The target is the bacterial DNA-binding protein HU-alpha.

Target sequence: MRKPELAAAIAESTGLSKTKANEVLTALTDEITRAVSDGNAVQLIGFGTFETRRRNERTGKNPQTGEAIKIPASNYVAFKAGKALKEAVN

Starting binder sequence: SEEAIEALIPLMTAAAAGDFPEMVEELGLTPIEDGEDGDDEFEMTEEQFERFMDMVFDRLIESLRRS

A model of the two together, with the target as the first chain:
């Protein structure tokens, strides 16, 4: 993660101190990470949405033996990109 | 603060505008099919999320330095 370079660029653009810019970056990344780890969603308006979803338990097949196996339920992160990320903005 | 975070999101969005299809390909994101009219959703591992955010932040750095 290029946190120091990003903090400096933000500070110069916004007028924030480098220390404050770094706190904002840390808060953003921690919020997303924590929310998805807790099974929640994070909506970043205009950018996209990160959401924890559950993959159902199912029966699979061992590719080496051909025997049926039970694949347990699991969680995964789904991201839906906002329109601006997918397409150039006018 | 919360206000600063909300101000950052439009900057990230503008810096990465239109680039998501390229990012999907570069990261190897798996599309999620969730019915007839899927909303273009993609599965991310934690590693893919970190790389994705790094790519977005790199674009933001470049955008801010050229403004």
């Amino acid at each position: 993660m290029r946190k120091p370079e990003l903090a400096a660029a933000i500070a110069e653009s916004t007028g924030l101190s480098k220390t404050k810019a770094n706190e904002v970056l840390t808060a953003l990344t921690d919020e997303i990470t924590r929310a998805v780890s807790d099974g929640n969603a994070v909506q970043l308006i205009g950018f996209g949405t990160f959401e924890t979803r559950r993959r159902n338990e199912r029966t699979g097949k061992n590719p080496q033996t051909g025997e049926a196996i039970k694949i347990p339920a699991s969680n995964y992160v789904a991201f839906k990109a906002g329109k601006a990320l997918k397409e150039a903005v006018n | 603060s919360e206000e600063a975070i909300e101000a950052l999101i439009p900057l990230m969005t503008a810096a990465a505008a239109g680039d998501f299809p390229e990012m999907v390909e570069e990261l190897g994101l798996t599309p999620i099919e969730d019915g007839e009219d899927g909303d273009d959703e993609f599965e991310m591992t934690e590693e893919q999320f970190e790389r994705f955010m790094d790519m977005v932040f790199d674009r933001l750095i470049e955008s801010l330095r050229r403004s």

All structures and changes in binding described here come from prediction, not measurement.

The first mutant carries F20Y, E43S, F49M and L60I. Binder F20 sits against target F79, A81, L85 and K86, while E43 pairs with target R55, F49 meets target I32 and F50, and L60 touches target L6. Given these mutations, predicted binding stays level, and the starting design remains the current lead. Y20 keeps most of the ring's contacts and S43 hydrogen-bonds to R55, although binder residues 18–20 lose their backbone hydrogen bonds. Similar chemistry probably preserves enough of the fit.

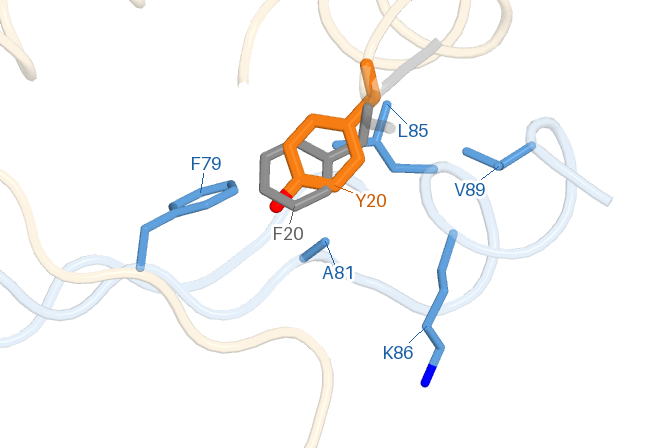
F20Y beside target F79, A81, L85 and K86, with the old side chain gray, the new one orange and target residues blue. These views use one predicted model apiece and draw its polar contacts as dashes; some don't hold up in repeat predictions, and the text doesn't count them.

A4P, E26A and D40G come next. Binder A4 rests on target V24, E26 has no steady partner, and loop residue D40 forms a salt bridge with target K86. The mutant's computed affinity seems the same as the current lead's, which stands. P4 still meets V24, while G40 gives up the salt bridge, suggesting that this charge pair is dispensable.

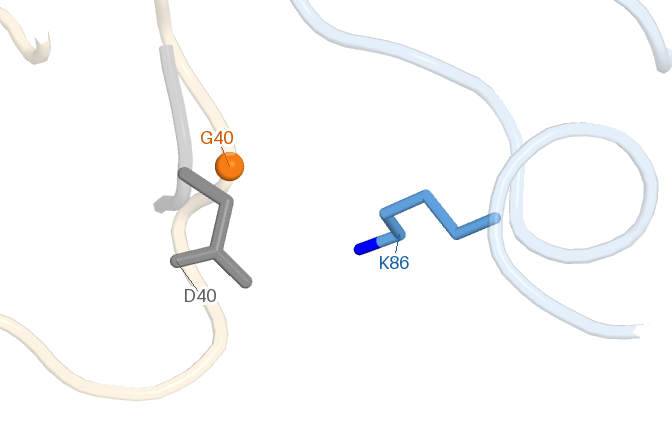
D40G and target K86.

A4P is then combined with L8I, D34E and E41K. Binder L8 lies against target I10 and L28, D34 makes no lasting contact, and strand residue E41 pairs with target R53. After these mutations, the binder is expected to hold on about as tightly, so none is kept. I8 retains I10. K41 sits near the like-charged R53 but finds target E51, and binder E33 takes over R53, so the charges may simply exchange partners.

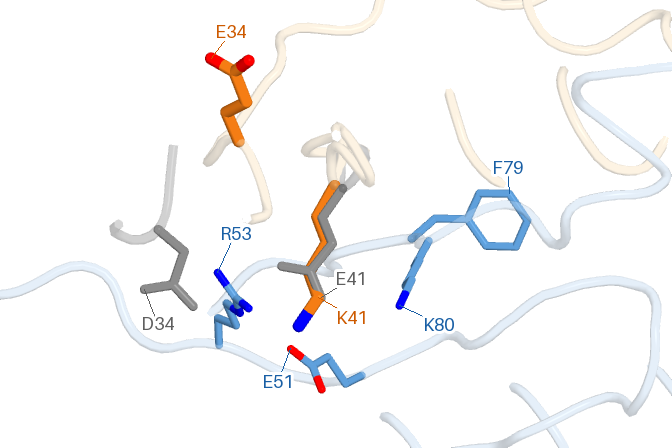
E41K and D34E, with target E51, R53, F79 and K80.

F20M, E41F, E43D and D58Y alter the binder's ring beside target F79 and L85, along with the acids paired with target R53, R55 and R2, respectively. Predicted binding drops sharply, and the mutant is set aside. No reliable complex emerges. Losing an aromatic ring while disturbing several salt bridges could explain this, but the effects cannot be separated.

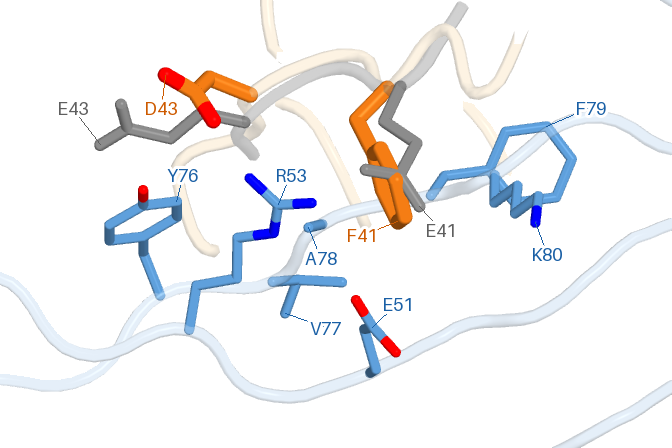
E41F and E43D near target R53, Y76 and K80.

In the mutant D34E, F42Q, R65K, the interface residue is binder F42, whose backbone hydrogen-bonds to target F79. D34 is free, and R65 only grazes target E5. Modelled affinity is far lower than the current lead's, and the binder's placement is uncertain. Because D34E was tolerated earlier and R65K is conservative, suspicion falls on F42Q. The ring may support the strand that presents this backbone.

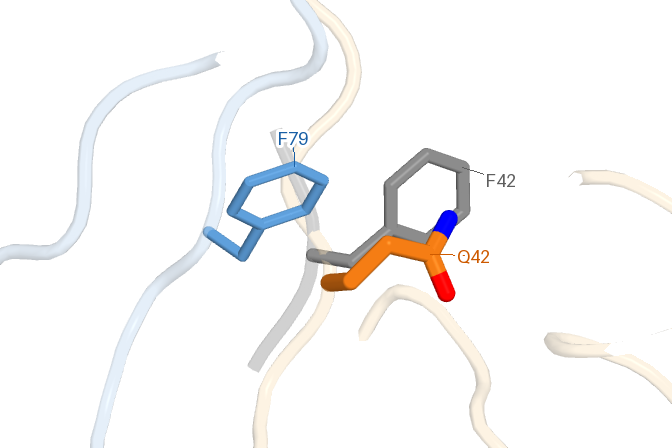
F42Q beside target F79.

A4E, L8M, M12V and G18I all fall in the binder's first helix. A4 touches target V24, L8 and M12 share target L28, and G18 makes backbone hydrogen bonds with target A84 and L85. The binder is now predicted to hold on more loosely, and the current lead stays. E4 gains a salt bridge with target K20, but M8 and V12 both leave L28, and binder residues 18–20 lose their backbone bonds. These losses may outweigh the new charge pair.

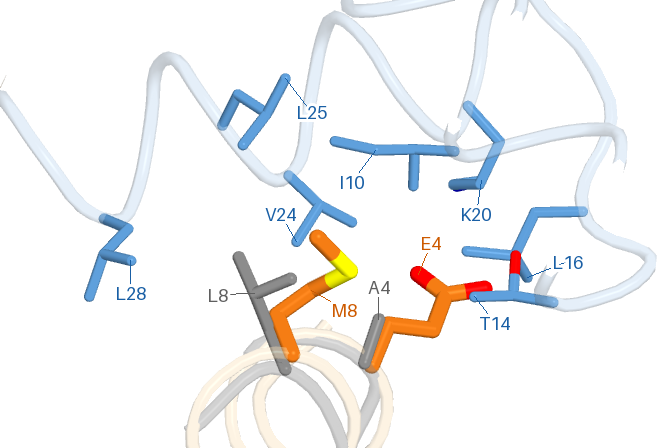
L8M and A4E among target I10, K20, V24, L25 and L28.

I32Y, F42M, F49K and F57Y change four nonpolar binder residues. I32 lies on target Y76 and A78, F42 pairs with target F79, F49 covers target I32 and F50, and F57 meets target L6 and T29. Computed binding falls steeply, leaving the current lead in place. There is no dependable structure to inspect, but burying a lysine on a hydrophobic patch and removing the F42 ring are both plausible causes.

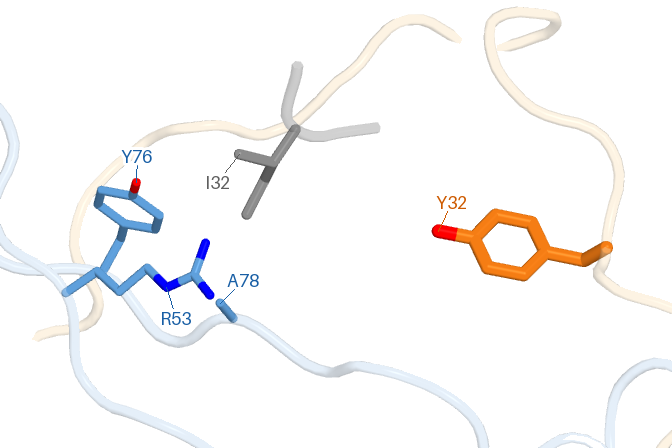
I32Y, overlaid on the current lead's pose, near target R53, Y76 and A78.

The next mutant has I5E, E41W, L60N and R65Y. Binder I5 contacts target A27, E41 meets target R53 and K80, L60 rests on target L6, and R65 is peripheral. Its predicted affinity is lower, and it is discarded. The binder shifts, with W41 spreading over target T49, E51, R53 and A78–K80, while E5 and N60 lose their predecessors' packing. The broad tryptophan contact apparently fails to offset polar residues at nonpolar sites.

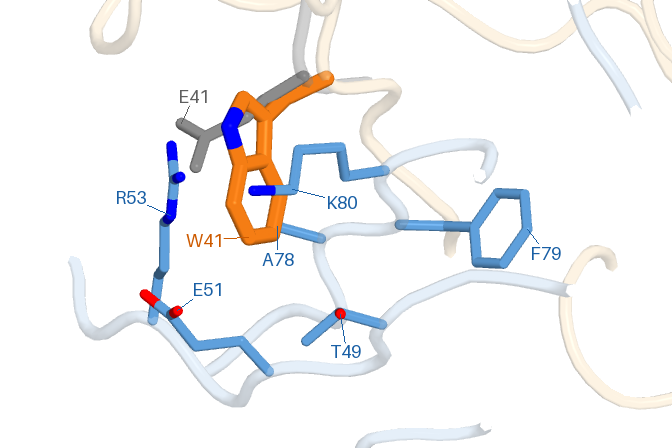
E41W against target T49, E51, R53, A78, F79 and K80.

E33P, F49L, F57Y and I61L follow. Binder E33 has no steady contact, F49 covers target I32 and F50, F57 touches target L6 and T29, and I61 meets target E5 and L6. The binder is expected to hold on more tightly, and this mutant becomes the current lead. L49 keeps both partners, Y57 adds target L25 and a hydrogen bond to T29, and L61 reaches target R2. Binder M53 also settles on target I32. Better packing of the second helix is a likely reason, though no single mutation can be credited.

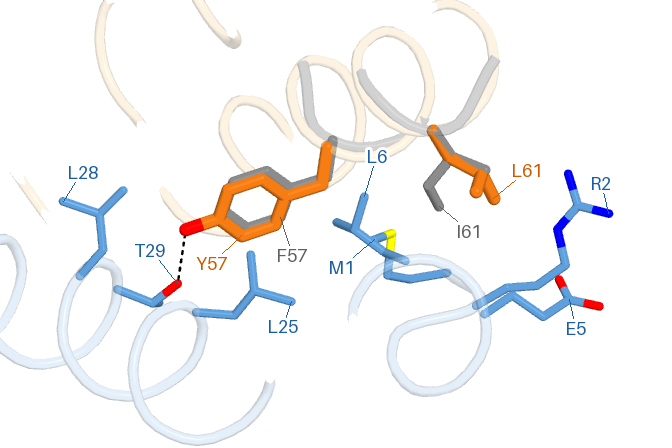
F57Y and I61L with target R2, E5, L6, L25 and T29.

F20E, M44R, Y57V and L60I are made on this new background. Binder F20 occupies the site by target F79 and L85, M44 lies along target V77 and F79, and Y57 and L60 share target L6. Predicted binding drops greatly, and the mutations are rejected. The complex cannot be modelled with confidence. Charges at 20 and 44 would face largely nonpolar surfaces, which probably repay little of the cost of shedding water.

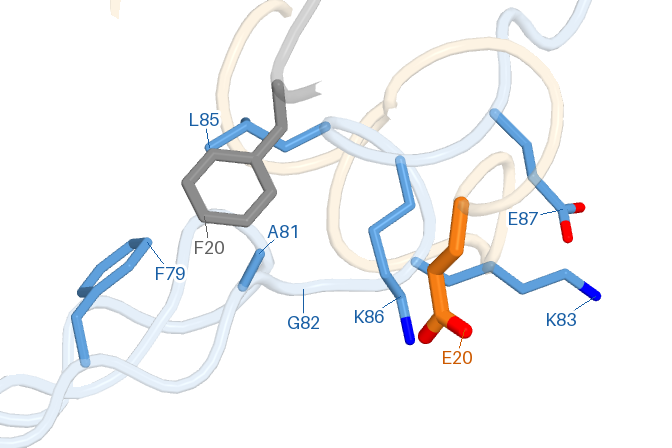
F20E, superimposed on the current lead's pose, beside target F79, A81, L85 and K86.

Of the binder residues changed by A4P, A7L, E26A and G38R, only A4 has a steady partner, target V24. Modelled affinity is higher than the current lead's, and all four mutations are carried forward. P4 adds target K20, but L7 and A26 make no steady contact, and R38 approaches the like-charged target K80, where binder D40 replaces D39. These contacts do not readily explain the gain, and A4P and E26A were earlier part of a neutral mutant.

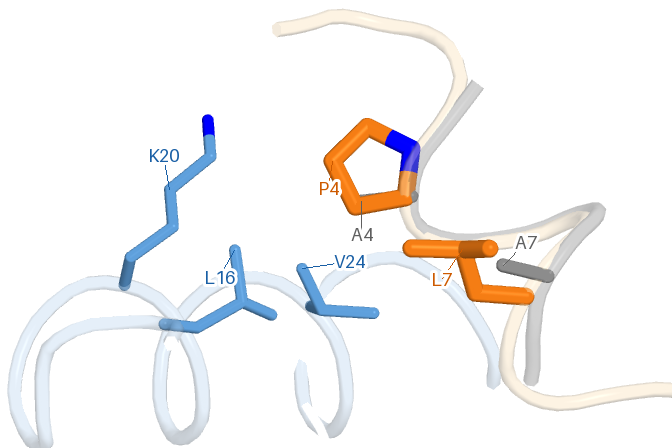
A4P and A7L near target L16, K20 and V24.

S1Y, A17L, F20W and L61N come next. Binder S1 brushes target K20, A17 brushes target A84 and L85, F20 fills its site by target F79, and L61 meets target R2, E5 and L6. The binder is predicted to hold on far more loosely, so the current lead stands. L17 gains packing, but W20 trades target A81 and K86 for V89, and N61 keeps only L6. The larger ring may fit poorly, and asparagine offers less nonpolar surface.

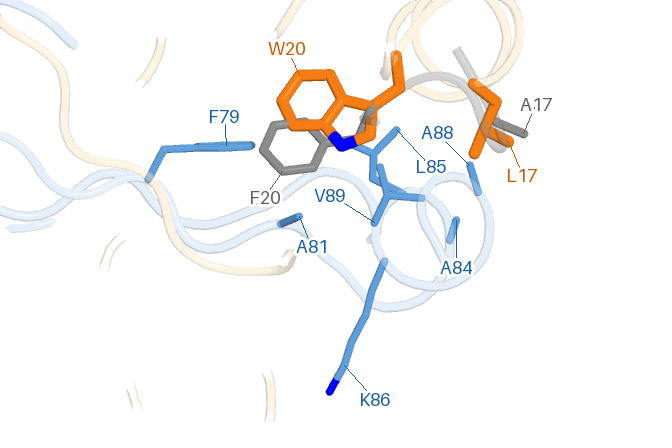
F20W and A17L among target F79, A81, A84, L85 and V89.

L8F, D19M, F20Y and R38D again involve the binder's ring at 20. Binder L8 touches target I10 and V24, the D19 backbone bonds to target L85, and R38 is close to target K80. Computed binding drops, and nothing is retained. Y20 keeps its packing partners, M19 loses the hydrogen bond, and F8 spreads to target L16, A21 and L25. More contact need not mean a better fit, and the ring at 8 may crowd the helix.

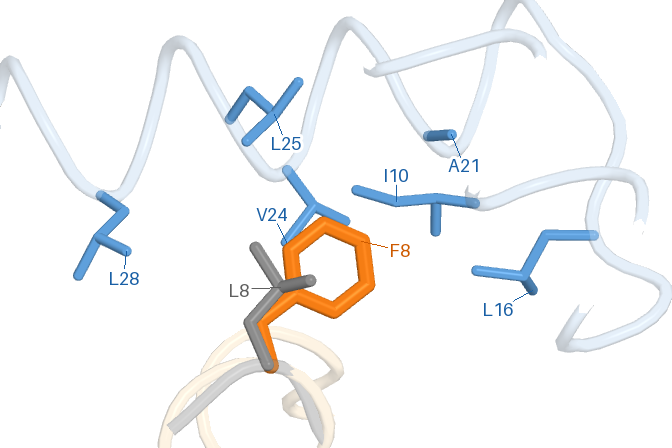
L8F among target I10, L16, A21, V24 and L25.

F20E, E41F, F52L and L60N act on binder F20 beside target L85, E41 beside target R53, F52 among target F47, F50 and F79, and L60 on target L6. Expected affinity is much lower than the current lead's, and the mutant is dropped. No trustworthy binding mode is found, probably because hydrophobic packing is weakened at several sites together.

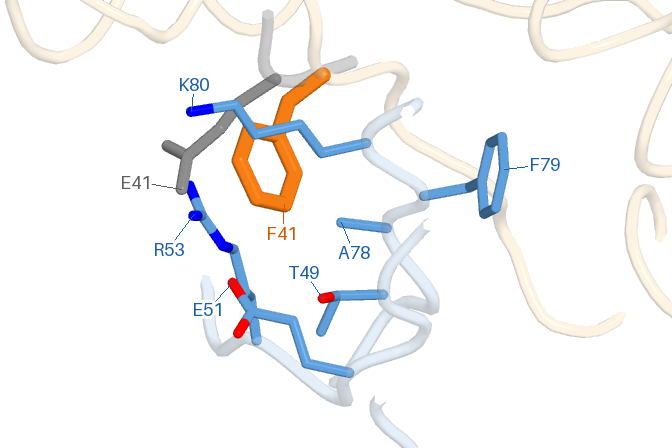
E41F near target E51, R53, A78 and K80.

T13L, A17Y and M44W each enlarge a binder side chain. T13 and A17 lightly touch target A84 and L85, and M44 both packs against and backbone-bonds to target V77. The modelled hold on the target is far looser, and the current lead is unchanged. With no credible complex to examine, crowding is only a reasonable guess.

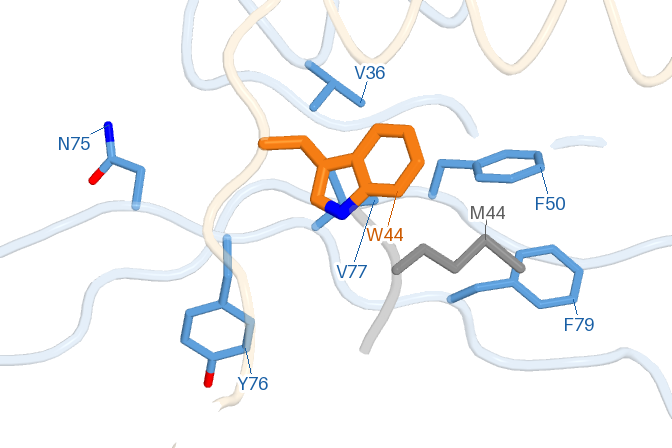
M44W, placed on the current lead's pose, among target V36, F50, V77 and F79.

The mutant L8V, G18P, E41L changes binder L8 on target I10 and V24, G18 with its backbone bonds to target A84 and L85, and E41 by target R53 and K80. Predicted binding rises, making this the current lead. V8 keeps both partners, L41 keeps K80 without the salt bridge, and P18 gives up the backbone bonds. Binder L7, A17 and P21 now meet target L16, L85 and V89, respectively. The first helix seems to reseat, exchanging some earlier contacts for new nonpolar ones.

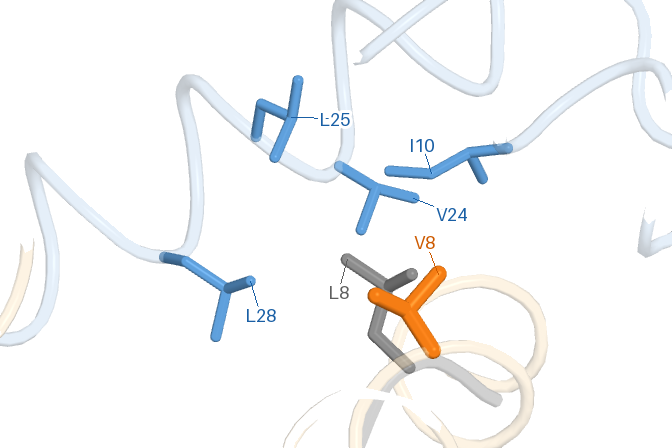
L8V with target I10, V24, L25 and L28.

D40G, F42Y, V56S and Y57F are tested next. Binder D40 now engages target K80, A81 and K86, F42 pairs with target F79, V56 rests on target F47, and Y57 meets target M1 and L6. Computed affinity is far lower, and the current lead is kept. The binder has no well-defined position. D40G and F57 were each tolerated on the starting background, which points tentatively to the added hydroxyls at 42 and 56.

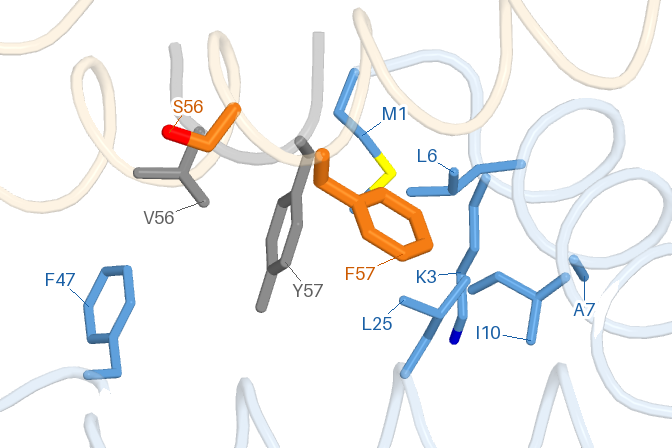
Y57F and V56S, overlaid on the current lead's pose, near target M1, L6 and F47.

V8S, D40E, L41V and F42L alter binder V8 on target I10 and V24, and the binder stretch 40–42 that runs along target F79–A81. The binder is predicted to hold on much more loosely, so these mutations are left behind. Again no reliable complex forms. Serine removes nonpolar packing at 8, and this mutant, like every other that replaces F42, may have lost support for its strand.

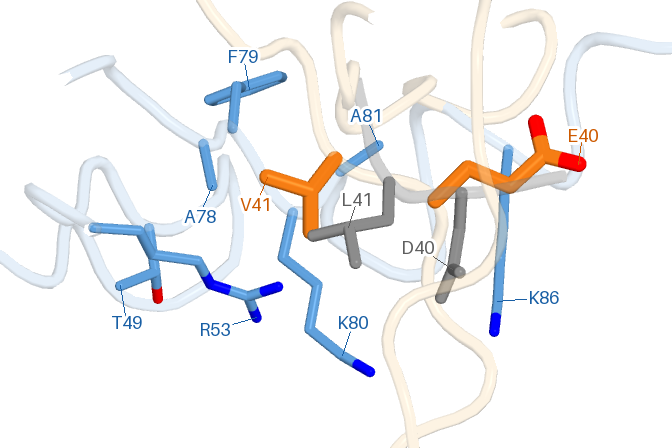
L41V and D40E, set on the current lead's pose, near target F79, K80, A81 and K86.

The best design overall is the lead established by L8V, G18P and E41L, which also carries A4P, A7L, E26A, E33P, G38R, F49L, F57Y and I61L. Its complex is modelled with confidence, and its predicted binding is far better than the start's.

Final binder sequence: SEEPIELVIPLMTAAAAPDFPEMVEALGLTPIPDGEDRDDLFEMTEEQLERFMDMVYDRLLESLRRS

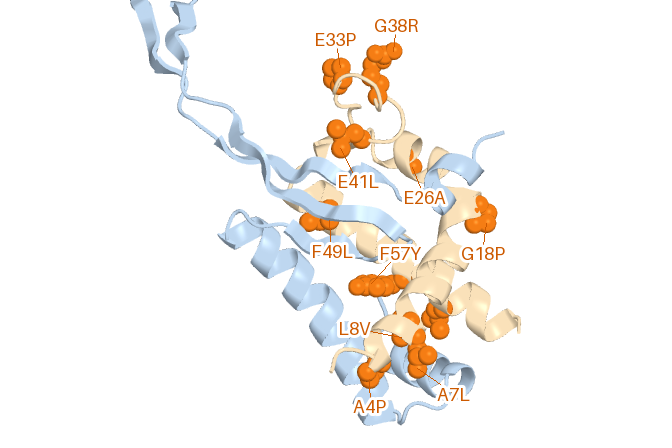
The whole final complex, with the target pale blue, the binder pale orange and side chains that differ from the start as orange spheres.

The predictions favor a binder that covers this target's hydrophobic surfaces with well-sized nonpolar side chains. Binder M12, T13, F52 and V56 surround target F47, while L49, F52 and M53 cover target F50. An aromatic at 57 and aliphatic residues at 60, 61 and 64 suit the target helix bearing L6 and I10. A compact residue such as valine suits binder position 8, and phenylalanine at 20 fits target F79, A81 and L85, with tyrosine sometimes tolerated.

The predictions also favor keeping binder F42 and M44, whose backbones pair with target F79 and V77. Acids at binder 34, 40 and 43 complement target R53, K80 and R55, but individual salt bridges appear negotiable, and leucine serves at 41. Mutants that replace F42 or M44, put charges at 20 or 49, place polar residues at 8, 56, 60 or 61, or add bulky rings at 8, 17 or 41 all fare worse. Since the mutations came in groups, these are best treated as patterns to avoid, with the individual causes still unproven.